Client: The target is a conserved protein from Tepidicaulis, possibly one domain of it: MTATPTFTIFILLRAAAPWLRLTHEERRKAASAAFAPWMENHPDAKIRYFDAEAFSGRCSDILQIETNNLAAHCGLMDRLRDSDLFTVPYYELIDIIPSVEDTFRAGNLAA

The starting minibinder is: SEVKRAIDFFRRLLKETKDERVKYAIKLALAFLEQLYKVVEAKGKNVSKGDKKYYRMIMKNLFRGLIYISKKRDPEVYRRAKEYLKELD

Consultant: All structures and changes in binding discussed here are computed, and none has been confirmed by measurement.

Client: What does L36T/V39I/N61L do to the binder?

Consultant: It is predicted to weaken binding sharply, and no reliable complex emerges. In the starting binder, L36 and V39 of helix 2 touch the target's L70, A71 and C74, while N61 of helix 3 hydrogen-bonds to target D95 and the I96 backbone. Leucine's side chain cannot make those bonds, which may contribute.

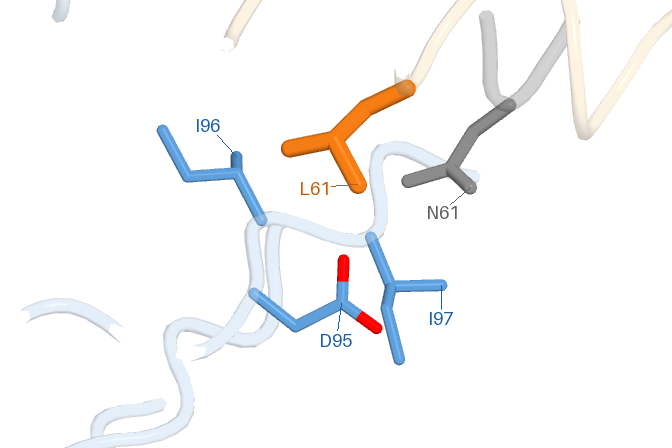
N61L beside target D95, I96 and I97, with the old side chain gray, the new one orange and target residues blue. Here and below, any dashes link polar atoms that lie close in one sampled model; only those that persist from model to model count as bonds in the text.

Client: And V40A/Y54N?

Consultant: This is a better predicted binder and becomes the working design. Position 40, in helix 2, has no lasting target contact either way. In helix 3, Y54 hydrogen-bonds to target H73 and rests against M77 and I96, whereas asparagine keeps only I96. Binder Q35 gains a bond to the target's N68 backbone, and binder M57 reaches target I94. These might compensate, but neither mutation can be credited alone.

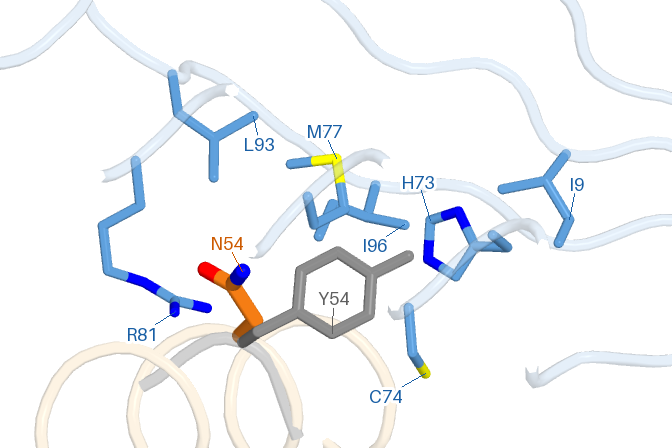
Y54N with target H73, M77 and I96.

Client: How does Y24F/L28Y/N61R compare with that?

Consultant: It scores far below the working design, without a dependable binding position. In helix 2, Y24 has no steady target contact, and L28 lies against target M1 and V100. Tyrosine may crowd that spot, or arginine may be too long to reproduce N61's hydrogen bonds.

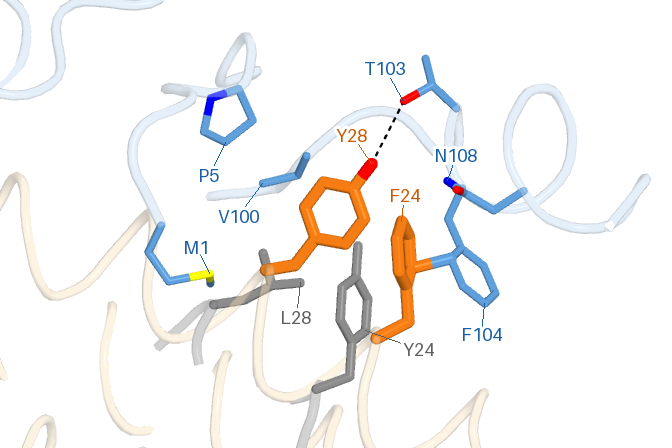
L28Y and Y24F near target M1 and V100.

Client: What about F32Y/Q35L?

Consultant: Predicted binding is much weaker, and the arrangement is uncertain. Both sit in helix 2. F32 fills a hydrophobic patch of target F7, I9, L70 and P98, where a hydroxyl could be costly to bury. Leucine also cannot replace Q35's bonds to the target backbone at N68 and L70.

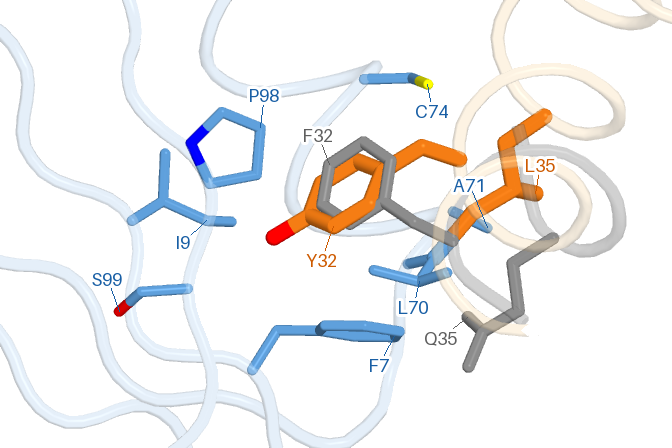
F32Y and Q35L among target F7, I9, L70 and P98.

Client: K43R/N61Y?

Consultant: That is a far poorer predicted binder, with no trustworthy complex. Helix 2's K43 forms a salt bridge with target D78, close to the positive R81. Arginine preserves the charge, so I suspect the bulky ring replacing N61 against the target's strand.

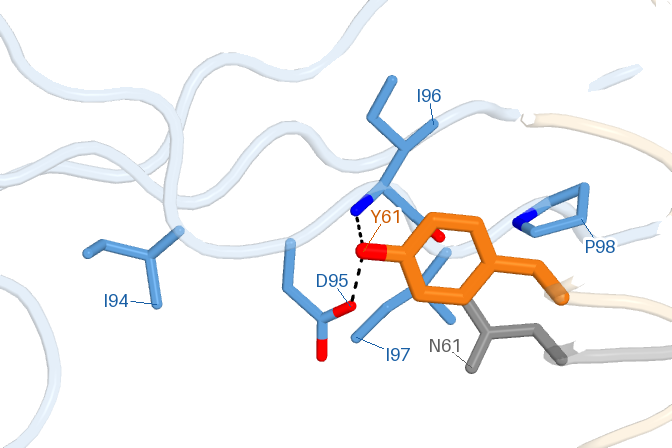
N61Y beside target D95, I96 and I97.

Client: What happens with N54Y/N61S/Y68E?

Consultant: It is predicted to strengthen binding, and all three join V40A in the working design. The restored Y54 again hydrogen-bonds to target H73 and contacts M77 and I96. Small, polar S61 keeps the bond to the target's I96 backbone, while binder R64 now pairs with target D95. Position 68, in helix 3, stays off the interface, and binder Q35 loses its backbone bonds. Since candidates have improved with Y54 both removed and restored, its own contribution is unresolved.

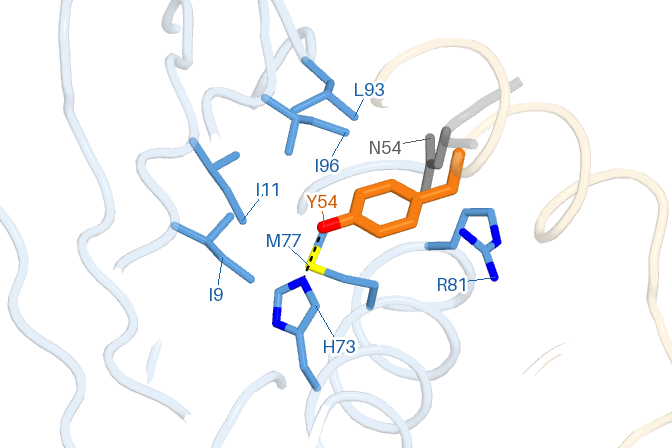
N54Y with target H73, M77 and I96.

Client: How does F32Y/V39G/Y55F fare?

Consultant: It scores well below the working design. Y32 keeps phenylalanine's contacts and adds bonds to the target backbone at T8 and S99, and F55 in helix 3 settles against target C74. But glycine gives up most of V39's contact with target L70, A71 and C74, and binder R64 loses its salt bridge. Glycine also tends to destabilize helices, so the added bonds may not cover the cost.

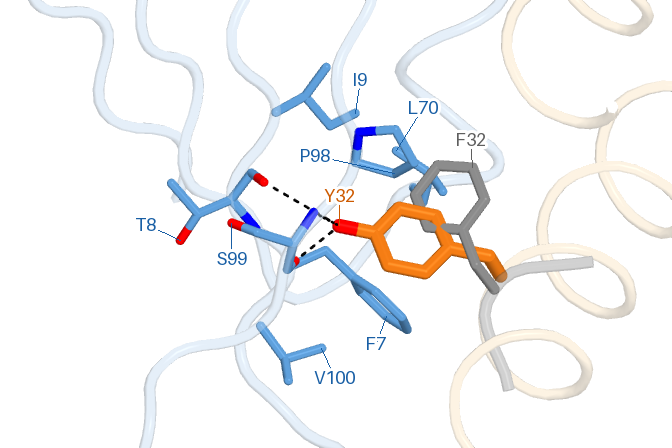
F32Y with target F7, T8, P98 and S99.

Client: And A31M/Q35M?

Consultant: Predicted binding is weaker. In helix 2, A31 only grazes target F7 and Q35 touches L70. The methionines reach further, together covering target T4, P5, F7 and L70. The extra contacts do not explain the decline, though ordering two flexible side chains may carry a cost.

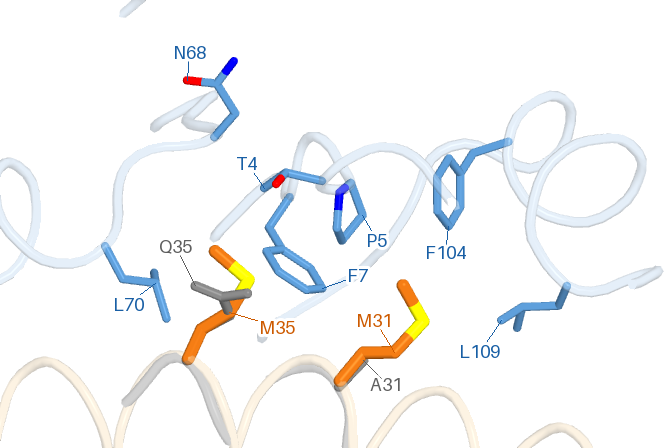
Q35M and A31M near target T4, P5, F7 and L70.

Client: What does F32I/D51A give?

Consultant: A much poorer predicted binder. I32 retains target F7 and P98 but loses I9 and L70, suggesting it underfills the patch. In helix 3, D51 forms a salt bridge with target R81 while sitting near the negative D78. Alanine removes that repulsion, but also the bridge.

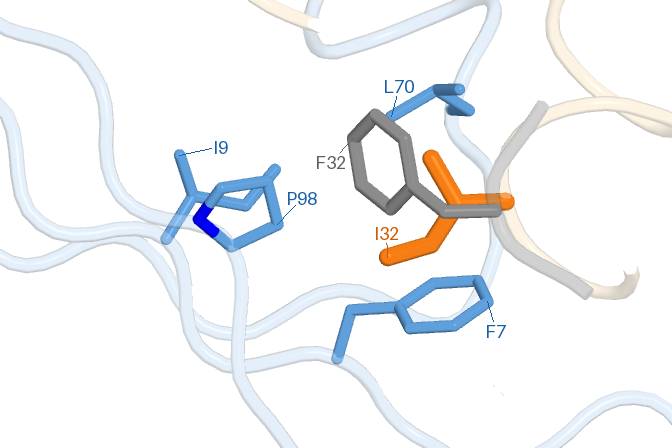
F32I among target F7, I9, L70 and P98.

Client: L28A/F32Y/Q35M?

Consultant: Predicted binding falls steeply, and the binder has no reliable placement. Alanine probably cannot reach target V100 as L28 does, and the other mutations alter the neighboring contacts around target F7 and L70. Their effects cannot be separated.

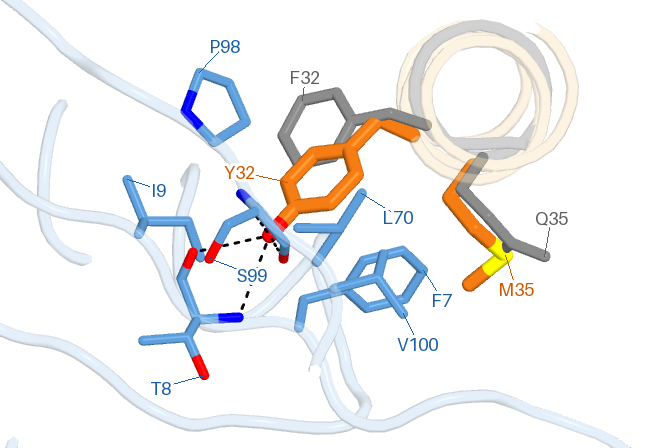
F32Y and Q35M near target F7, L70 and P98.

Client: What about L28W/F32M/L36E?

Consultant: It scores far below the working design. W28 adds target P5 and F7 to its V100 contact, but M32 loses F7 and I9. E36 brings a charge against target C74, and binder V39 loses its hold on L70, A71 and C74. Helix 2 appears to sit less well on this nonpolar surface.

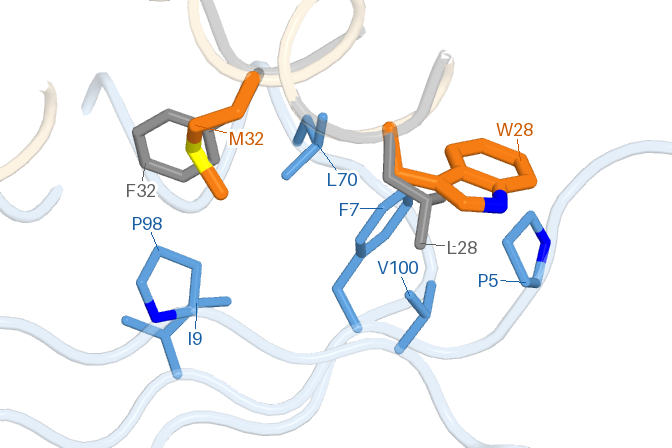
F32M and L28W near target F7, P98 and V100, with the old binder laid onto the new pose.

Client: And L28V/D51Y?

Consultant: These are predicted to weaken binding greatly, leaving no credible complex. Valine shortens the side chain facing target V100, while tyrosine replaces the charged partner of target R81 with a large neutral ring. Either could be responsible.

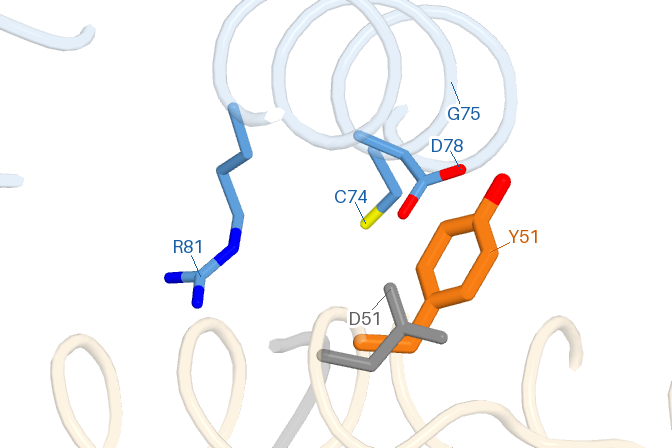
D51Y beside target D78 and R81.

Client: How does Y54N/S61V/R64M do?

Consultant: Predicted binding is far weaker, and the placement is doubtful. All three helix 3 residues make polar contacts in the working design: Y54 to target H73, S61 to the I96 backbone and R64 to D95. N54 was tolerated earlier, so the nonpolar replacements at 61 and 64, or the combined losses, seem likelier causes.

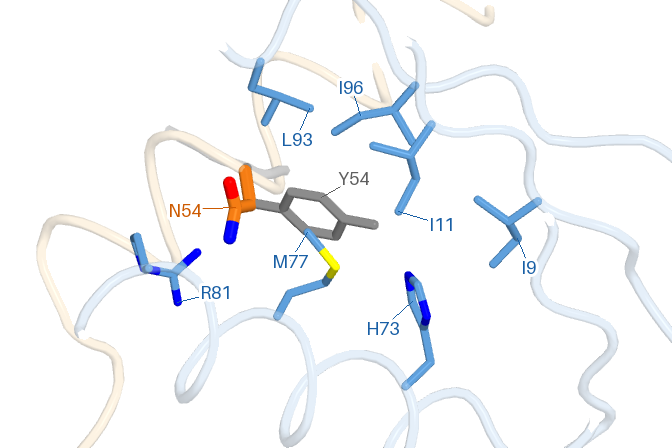
Y54N near target H73, M77 and I96, with the variant laid onto the earlier design's pose.

Client: A31G/F32W/I58V?

Consultant: This is a much poorer predicted binder. W32 keeps phenylalanine's partners and adds a bond to the target's S99 backbone. G31 loses a faint contact with target F7, and position 58 in helix 3 moves from target I96 to P98. The contacts offer no clear explanation, though glycine may loosen helix 2.

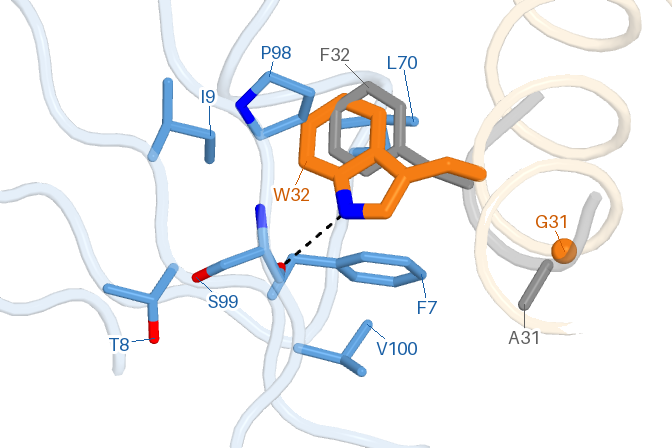
F32W and A31G near target F7, P98 and S99.

Client: What about Y24F/F32I?

Consultant: It scores far below the working design and yields no dependable complex. Y24 only brushes target V100, so losing F32's broad, flat ring from the hydrophobic patch seems the likelier cause.

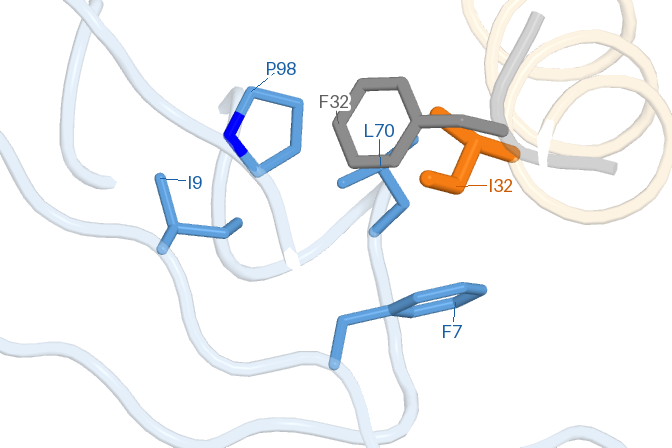
F32I with target F7, I9, L70 and P98.

Client: And Y54M/I58K/R64Q?

Consultant: Predicted binding is much weaker, and the binder shifts. M54 touches target M77, R81, L93 and I96 but loses the H73 bond. K58 puts a charge beside the target's nonpolar I96, Q64 loses the D95 salt bridge, and binder S61 loses its backbone bond. Together these changes probably unseat helix 3.

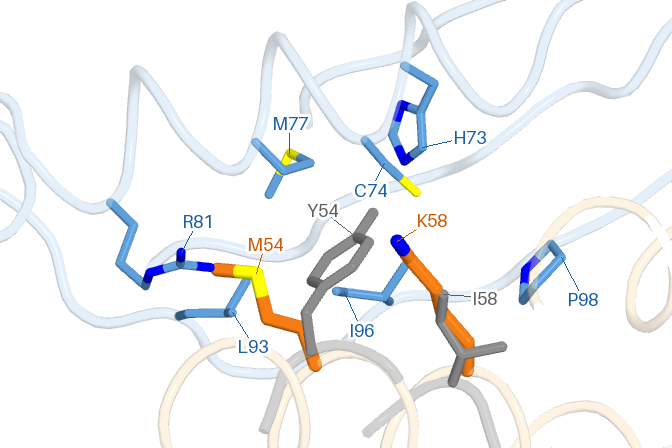
Y54M and I58K near target H73, M77 and I96.

Client: How does K53Q/M57L/I58A compare?

Consultant: It scores above the working design and takes its place. All three lie in helix 3. Q53 just reaches target L93, L57 keeps methionine's contacts with L93, D95 and I96, and A58 still touches I96. Binder L36 now rests on target L70 and binder K43 pairs with D78, albeit near R81, while binder F32 loses target I9. More compact side chains may seat the helices better, but no mutation is isolated.

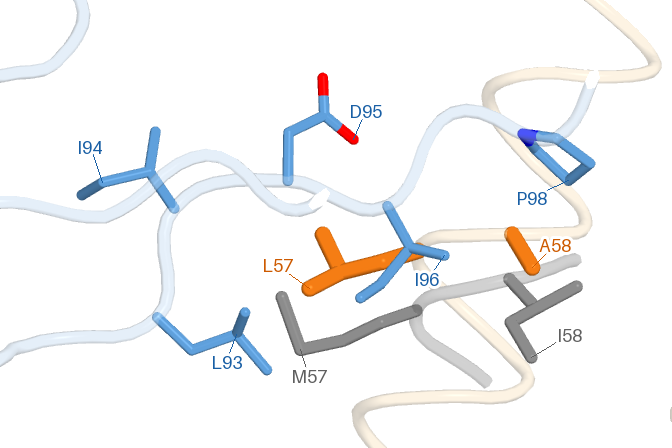
M57L and I58A against target L93, D95 and I96.

Client: What does A31E/L36Y/V39I do?

Consultant: It is predicted to weaken binding substantially. E31 touches target P5, Y36 trades L70 for C74, and I39 keeps valine's partners. A charge beside proline or extra bulk against the target's helix could be unfavorable, but the contacts do not settle it.

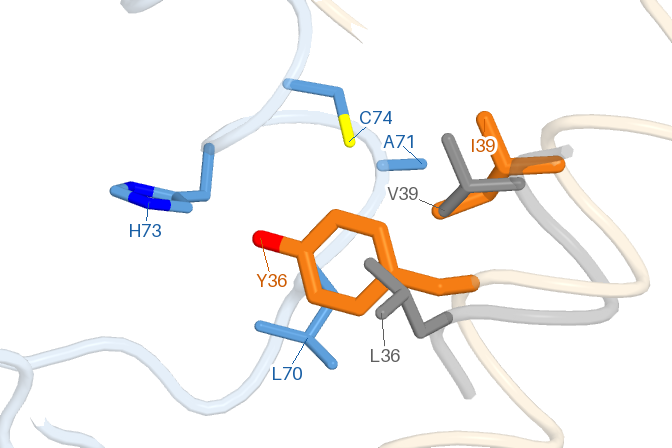
V39I and L36Y against target L70, A71 and C74.

Client: Which design comes out best overall?

Consultant: The one carrying V40A/K53Q/M57L/I58A/N61S/Y68E, a far better predicted binder than the start, with a confidently modelled interface: SEVKRAIDFFRRLLKETKDERVKYAIKLALAFLEQLYKVAEAKGKNVSKGDKQYYRLAMKSLFRGLIEISKKRDPEVYRRAKEYLKELD

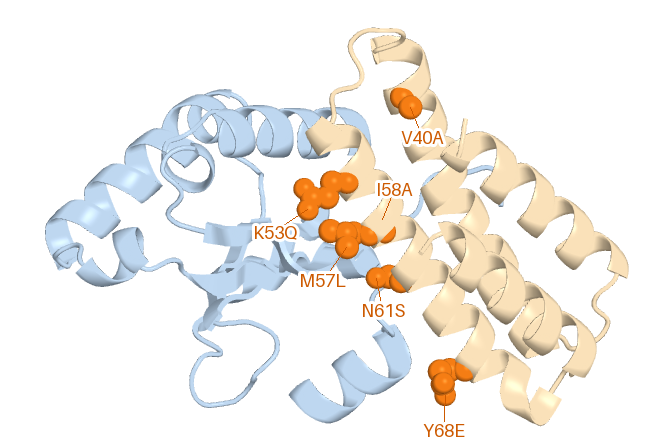
The final complex, with the target pale blue, the binder pale orange and side chains that differ from the start as orange spheres.

Client: So what does this target want from a binder?

Consultant: The predictions favor two helices with closely fitted nonpolar side chains and a few polar anchors. On helix 2, that means F32 against target F7, L70 and P98, L28 on V100, Q35 by T4 and L70, and L36 and V39 on the helix bearing L70. Binder K43 and D51 complement target D78 and R81.

On helix 3, they favor Y54 at target H73 and M77, though asparagine is tolerated, and compact nonpolar L57 and A58 over I96. Position 61 suits a small polar residue, serine or asparagine, that can bond to target D95 and the I96 backbone.

They disfavor replacing F32, L28 or D51, bulky or nonpolar residues at 61, glycine in helix 2, and new charges against nonpolar patches. Because every candidate combines mutations, these preferences are inferences, and extra contacts alone do not ensure stronger predicted binding.